# Nanobody substitutions against a Micromonospora helix-turn-helix protein

The target is a helix-turn-helix protein from Micromonospora, or possibly one domain of it.

Target sequence: MTRRRFSPHALRARRTQLGVSQKKLAEVLNVAPATVCDWENGRKTPANHRLPDLATVLYCPMDDLFEAVAA

Starting nanobody (the binder), numbered sequentially: QVQLQESGGGLVQAGGSLRLSCAASGSNFRLYNLGWYRQAPGKEREFVATIDWEGKTNYADSVKGRFTISRDNAKNTVYLQMNSLKPEDTAVYYCAVRPALFSLEEFPPLYWGQGTQVTVSS

A model of the two together, with the target as the first chain:
């Protein structure tokens, strides 16, 4: 069974694909710009309750924001 | 997902006014750009007005100056004030939403209401 975890890379890739700055994403989510920066650099992981809002704003399946973890 | 319900339609004489409301449930309304669209019988659905997550508005030329879109995020509601109504405004009016990061030019609306009939008699 493959475990999955939040992917900082997937978040950055999707945001960049949409042409949206970290600041703009933070404004829409009502979080500090530093929070989005921390998520994308792996310093913090979004709380579970924020994941639906992230998927909504980025218009992607929630699973697209996760990656497989080596066993 | 998001469920949208329009209200406020009806029959009105030309020159009259109506105010449409659209209530949303099941989602954080603040995360969406909101819009009104309309479809007359036998025609394609057309854009009427939008209001983005920051409150910036945009209108179709045919309604500019007569219609005003507004939003109340606390009530999860978007409004369309329609003044100086004309028979050509007769249509089913739909509210619709798209994610806040998406512009009208890039993506069609994702979720639609059931529609409310507006009939303007001459």
């Amino acid at each position: 069974m493959t475990r999955r975890r939040f992917s900082p890379h997937a978040l950055r890739a999707r945001r960049t694909q949409l042409g949206v700055s970290q600041k703009k994403l933070a404004e829409v989510l009502n979080v500090a710009p530093a929070t989005v920066c921390d998520w994308e650099n792996g310093r913090k992981t979004p709380a579970n309750h924020r994941l639906p809002d992230l998927a909504t704003v980025l218009y992607c399946p929630m699973d697209d924001l996760f990656e497989a973890v080596a066993a | 997902q998001v469920q949208l319900q329009e209200s406020g339609g009806g029959l009105v004489q030309a020159g009259g006014s109506l105010r449409l409301s659209c209530a949303a449930s099941g989602s954080n309304f603040r995360l969406y750009n909101l819009g009104w669209y309309r479809q007359a019988p036998g025609k394609e659905r057309e854009f009427v007005a939008t209001i983005d997550w920051e409150g910036k508005t945009n209108y179709a030329d045919s309604v500019k100056g007569r219609f005003t879109i507004s939003r109340d995020n606390a009530k999860n509601t978007v409004y369309l004030q329609m003044n100086s109504l004309k028979p050509e405004d007769t249509a089913v009016y739909y509210c619709a939403v798209r994610p806040a990061l998406f512009s009208l030019e890039e993506f069609p609306p994702l979720y639609w209401g059931q529609g409310t009939q507006v009939t303007v008699s001459s």

All structures and binding effects here are computed rather than measured.

## P99L

Problem. Binder P99, in CDR3, rests against target V57 and Y59. Going by the prediction, would one regret ordering P99L?

Solution. Probably: predicted binding gets worse, and no reliable pose emerges. Proline's ring may hold the loop in a shape that leucine cannot. The starting design remains the incumbent, the best so far.

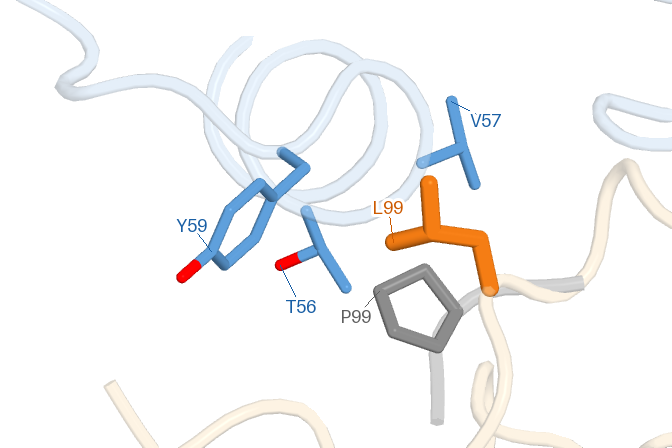
P99L near target T56, V57 and Y59, with the old side chain gray, the new one orange and target residues blue. Only one of the repeated predictions is pictured each time, with dashes for its possible hydrogen bonds; a bond that most other predictions lack is treated as absent in the text.

## L110A

Problem. Binder L110, in CDR3, lies against target Y59. Could you say whether L110A is a favorable change?

Solution. Yes, it is predicted to be favorable, and the variant becomes the incumbent. Alanine still touches target Y59, and binder Y111 now joins it. The smaller side chain may let the loop settle around the ring.

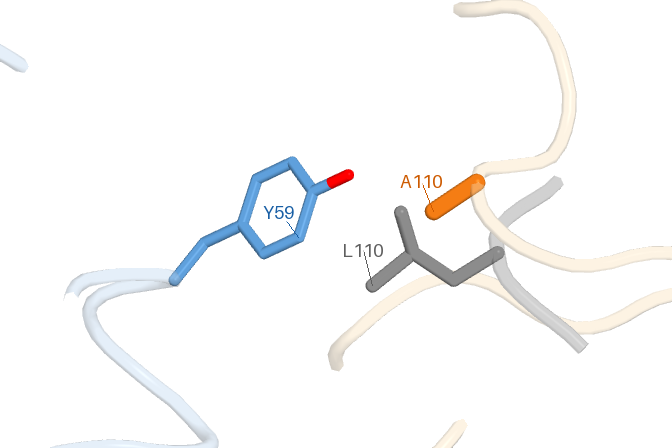
L110A beside target Y59.

## L101Y

Problem. Binder L101, in CDR3, meets a hydrophobic patch of target V20, V28 and V57. Is predicted binding worse or better with L101Y?

Solution. Far worse, with no dependable pose, so the incumbent stays. Tyrosine's hydroxyl may be costly to bury among these valines.

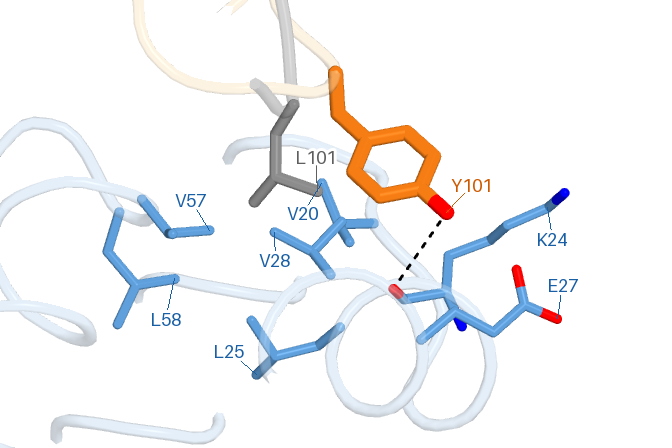
L101Y among target V20, K24, L25, V28 and V57.

## R30L+Y111N

Problem. In the incumbent, binder R30 in CDR1 forms a salt bridge with target D53, and binder Y111 touches target Y59. Is any binding penalty predicted for R30L+Y111N?

Solution. Yes, a large predicted penalty, and the pose becomes uncertain. Leucine cannot form the salt bridge and asparagine lacks an aromatic ring, but this variant cannot apportion the blame. Neither substitution is kept.

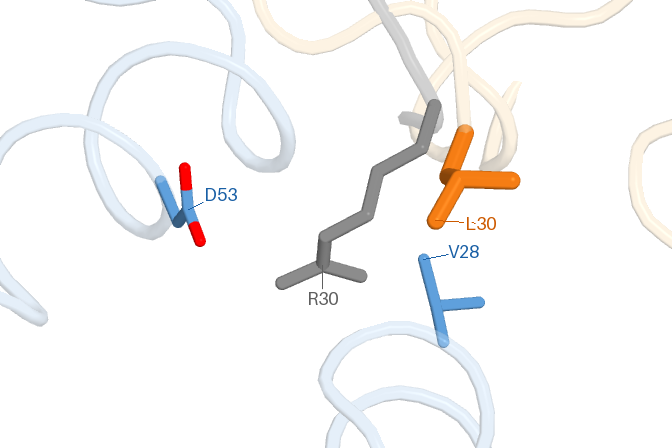
R30L near target V28 and D53.

## L101F

Problem. Binder L101 sits against target V20, V28 and V57. How would you describe the impact of L101F on binding?

Solution. Strongly positive, by prediction, and this variant is the new incumbent. Phenylalanine keeps the valine contacts and also reaches target K24 and L25. Binder W53 touches target K24, and binder E54 forms a salt bridge with that lysine, although it also nears the like-charged target E27. Binder L31, A100 and A110 lose some packing. The ring probably fills the patch better than leucine, without tyrosine's polar tip.

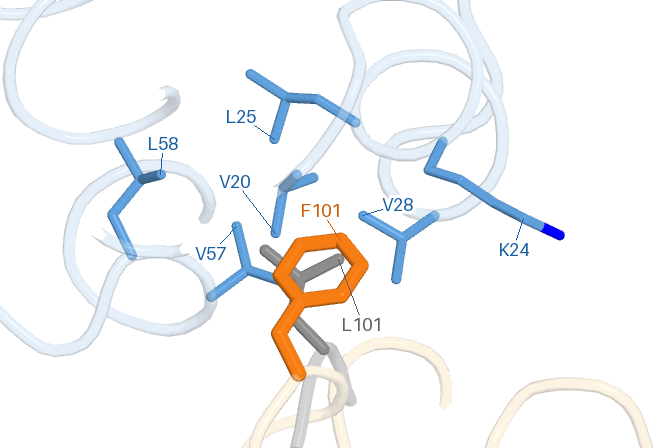
L101F among target V20, K24, L25, V28 and V57.

## F101L+F102T

Problem. Binder F101 occupies the hydrophobic patch, while its neighbor F102 covers target L18 and Y59. Would F101L+F102T be an order to regret?

Solution. Probably, since predicted binding declines. Leucine reaches the same target residues as F101, but threonine retains only target Y59, and binder F107 now touches target L18 and Y59. Both substitutions shrink the hydrophobic surface, so either could be responsible. The incumbent stands.

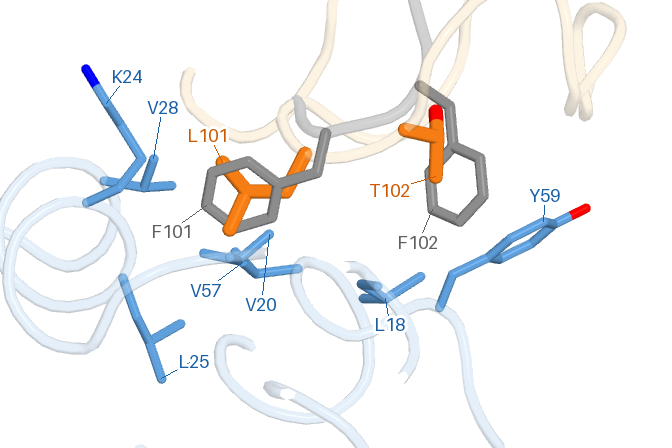
F101L+F102T with target L18, V20, V28, V57 and Y59.

## L31Q+A110K

Problem. Binder L31, in CDR1, packs against target V28, D53 and T56, and binder A110 grazes target Y59. Is L31Q+A110K favorable for binding?

Solution. No, it is predicted to be highly unfavorable and is dropped. Glutamine hydrogen-bonds to target D53 and touches target V57 but leaves target V28, while lysine only brushes target Y59. Binder R30 loses its backbone hydrogen bond, and binder P99 and F101 lose packing. The new polar bond apparently cannot offset these losses, though the substitutions are not separated.

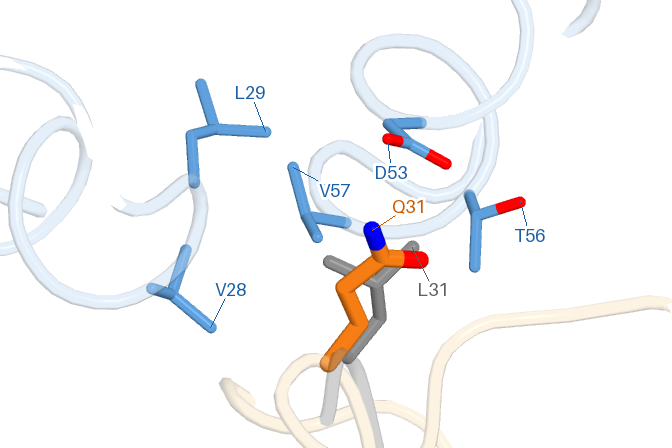
L31Q near target V28, D53, T56 and V57.

## S27D+F101G

Problem. Binder S27, in CDR1, makes slight contact with target T56, and binder F101 fills the patch around target V28. Is binding expected to be worse or better with S27D+F101G?

Solution. Far worse in the prediction, which finds no convincing pose. Glycine would leave the patch empty and loosen CDR3, a plausible cause, although the aspartate may also contribute. The incumbent is unchanged.

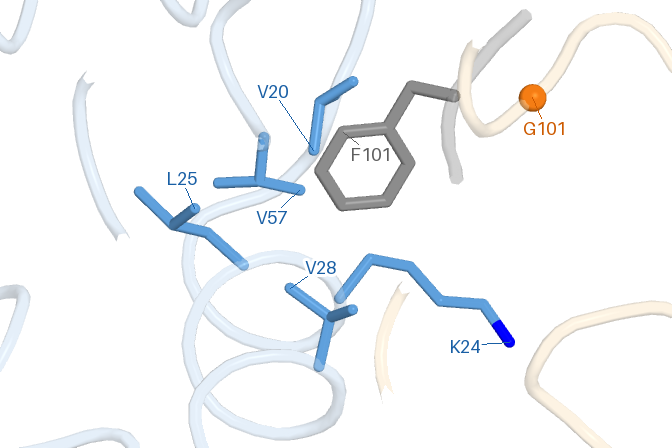
F101G, overlaid on the earlier design's pose, with target V20, K24, L25, V28 and V57.

## R30L

Problem. Binder R30 now hydrogen-bonds to the backbone of target E27 and V28 and lies against target N30. Does R30L alone carry a binding penalty?

Solution. Yes, a heavy one is predicted, so arginine stays. Leucine scarcely reaches target V28, and binder L31 loses its contact there too. Arginine probably caps the end of this target helix by donating hydrogen bonds to its carbonyls, which a hydrocarbon side chain cannot do.

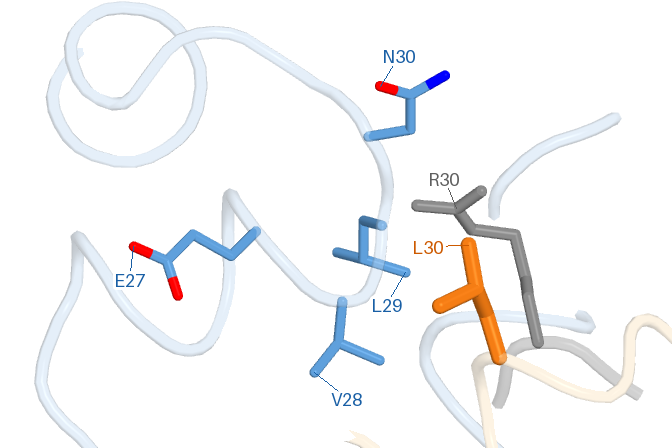
R30L beside target E27, V28, L29 and N30.

## P99D+A110K

Problem. Binder P99 packs against target Y59, which binder A110 touches lightly. What impact would P99D+A110K have on binding?

Solution. Strongly negative, according to the prediction, with no trustworthy pose. Charges may be unwelcome around the tyrosine ring, and losing proline may reshape the loop. The effects cannot be separated, and neither substitution is carried forward.

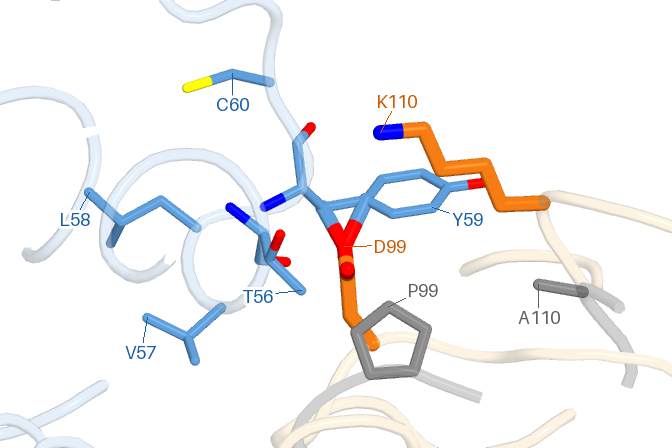
P99D+A110K near target T56, V57 and Y59.

## W53L

Problem. Binder W53, in CDR2, spreads across target K24, E27 and V28. Would one regret ordering W53L?

Solution. Probably: computed binding is much worse and no pose is well supported, so tryptophan stays. Its broad ring can cover the valine and the hydrocarbon stems of the charged residues, a stretch of helix that leucine is likely too small to span.

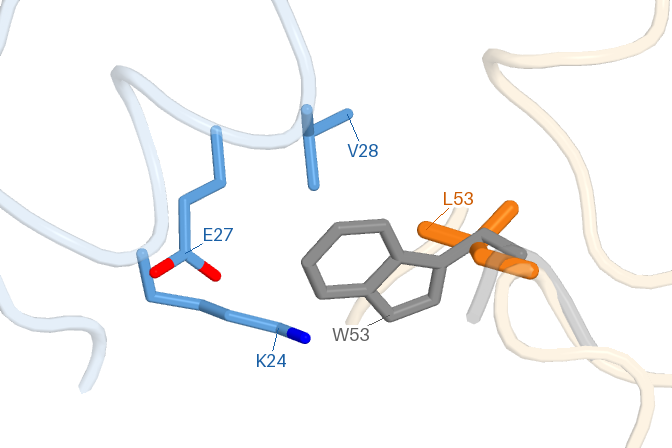
W53L against target K24, E27 and V28.

## F101R

Problem. Binder F101 contacts target V20, K24, L25, V28 and V57. Could you say whether F101R favors binding?

Solution. No, the prediction is sharply unfavorable and leaves the pose unresolved. Arginine would bring a positive charge into a largely nonpolar site beside target K24, which probably explains the result. The incumbent keeps phenylalanine.

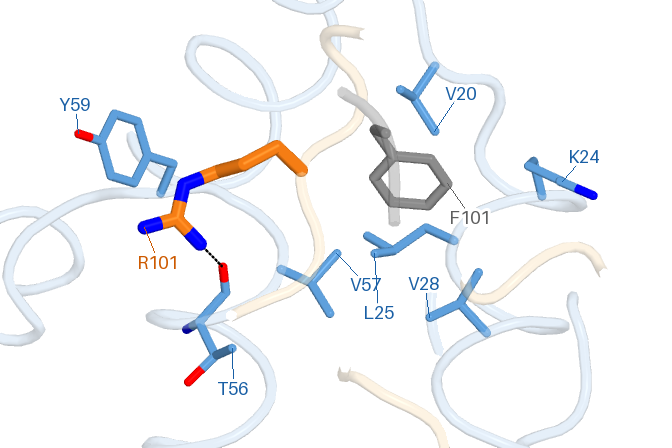
F101R among target V20, K24, L25, V28 and V57.

## G55E

Problem. Binder G55, in CDR2, has no consistent contact with the target. Is binding worse or better with G55E?

Solution. Neither; predicted binding is about the same. Glutamate makes no lasting contact either and presumably faces solvent. The incumbent stays.

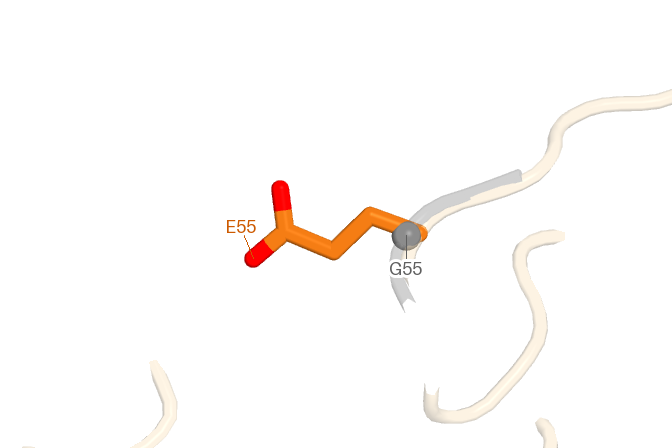
G55E, with no target residue close enough to be drawn.

## A100L

Problem. Binder A100, in CDR3, just brushes target V28 and V57. Is there any binding penalty from A100L?

Solution. Yes, a large one is computed, and alanine is retained. Leucine gains packing against target V28, but binder L31 loses that residue, binder W53 loses target K24, and binder F101 loses target L25. The added bulk seems to displace more valuable neighbors.

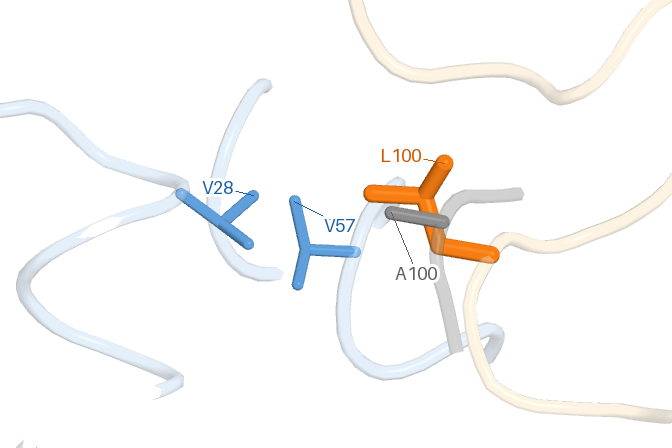
A100L next to target V28 and V57.

## F101L+F107H

Problem. Binder F101 sits in the hydrophobic patch, whereas binder F107, also in CDR3, has no regular target contact. How would you describe the impact of F101L+F107H?

Solution. Markedly negative, as modelled, so the incumbent holds. Leucine touches the same target residues, and histidine stays clear of the target. Binder W53 loses target K24, but contacts appear elsewhere, including a hydrogen bond from binder N28 to target T56. The contacts do not explain so large a drop. The earlier L101F result suggests that losing the ring matters, though histidine may share the blame.

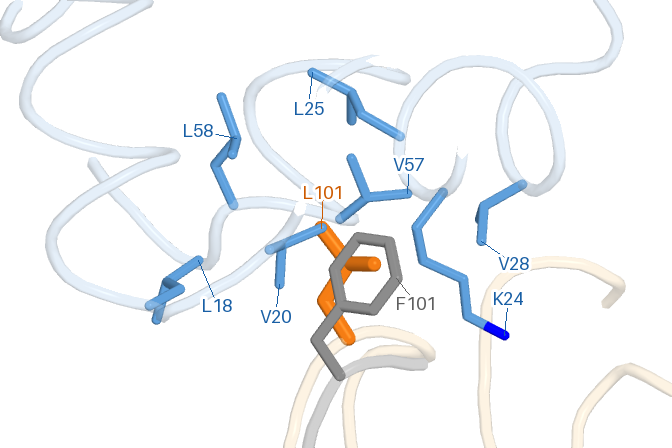
F101L with target V20, K24, L25, V28 and V57.

## P99Y

Problem. Binder P99 rests on target Y59. Would ordering P99Y be cause for regret?

Solution. Probably, as predicted binding falls steeply and no credible pose is found. Proline stays. Leucine, aspartate (in a pair) and tyrosine have all fared poorly here, suggesting that proline's compact shape or backbone constraint is what counts.

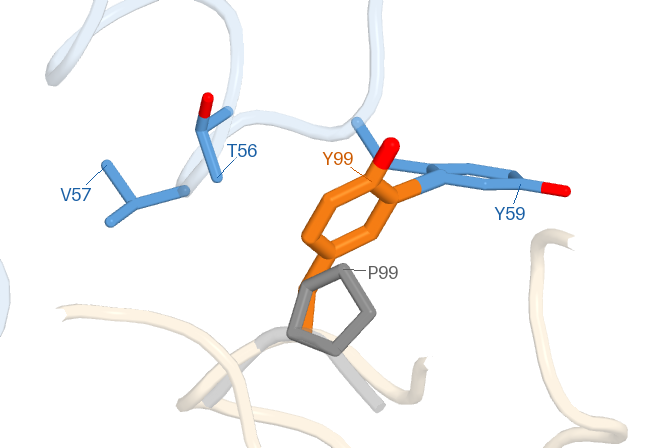
P99Y near target T56, V57 and Y59.

## L34A+R98A

Problem. Binder L34, in CDR1, makes no persistent target contact, and binder R98, in CDR3, skims target Y59. Is L34A+R98A a favorable change?

Solution. Yes, it is predicted to be favorable, and the variant becomes the incumbent. Neither alanine holds a contact with the target, yet CDR1 engages more fully: binder S27 hydrogen-bonds to target T56, binder N28 hydrogen-bonds to target D53, and binder L31 reaches target V57. Removing bulk may let the loops reseat, but neither substitution can be credited alone.

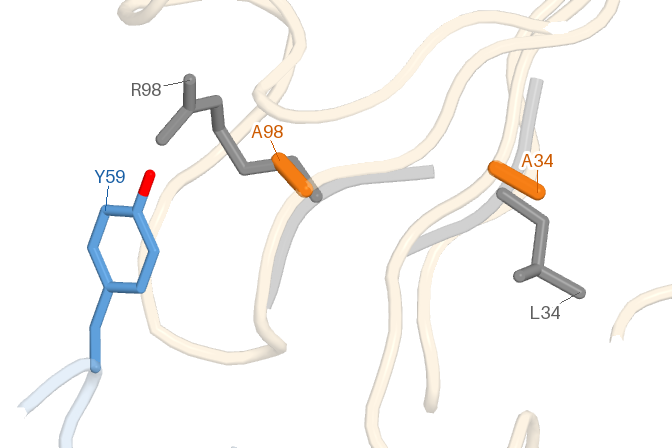
L34A+R98A with target Y59.

## R30E

Problem. Binder R30 donates a hydrogen bond to the backbone of target V28. Is predicted binding worse or better with R30E?

Solution. Worse, and the incumbent is retained. Glutamate makes no stable contact, binder S27 loses its bond to target T56, and binder L31 loses target V57. Like leucine, glutamate cannot donate to a carbonyl, and its charge may also suit the acidic surroundings poorly.

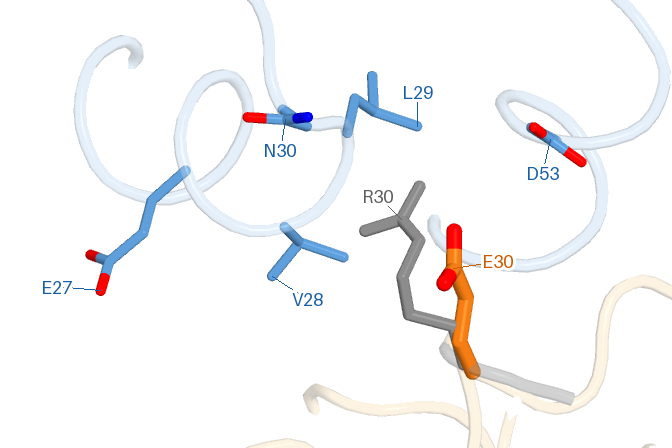
R30E near target E27, V28, N30 and D53.

## What this target wants from a binder

The best design overall carries L34A+R98A+L101F+L110A. It is predicted to bind far better than the starting nanobody, with a confidently modelled interface.

Its sequence: QVQLQESGGGLVQAGGSLRLSCAASGSNFRLYNAGWYRQAPGKEREFVATIDWEGKTNYADSVKGRFTISRDNAKNTVYLQMNSLKPEDTAVYYCAVAPAFFSLEEFPPAYWGQGTQVTVSS

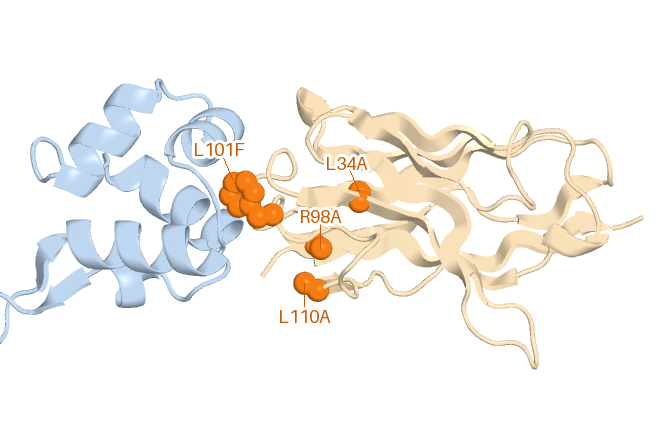
The whole complex, with the target pale blue, the binder pale orange and side chains that differ from the start as orange spheres.

The predictions favor a hydrophobic center, with phenylalanine at binder position 101 against target V20, K24, L25, V28 and V57. Leucine serves less well, and tyrosine and arginine are strongly disfavored, as is the variant containing glycine. Beside it, they favor the broad ring of binder W53 over the target's K24–V28 stretch.

Around target Y59, the predictions favor proline at binder 99 and alanine at binder 110. Binder F102 and L31 supply further nonpolar packing, although their replacements are tested only in pairs.

At the rim, they favor a long hydrogen-bond donor, arginine, at binder 30 to reach the target backbone. The best design also pairs binder S27 with target T56, binder N28 with target D53, and binder E54 with target K24, though none of these pairings is tested alone.

Finally, the predictions favor leaving room: alanine at binder 100, and alanines together at binder 34 and 98. They argue against polar or charged groups in the hydrophobic patch, against replacing the proline, and against bulk that gains a contact at its neighbors' expense.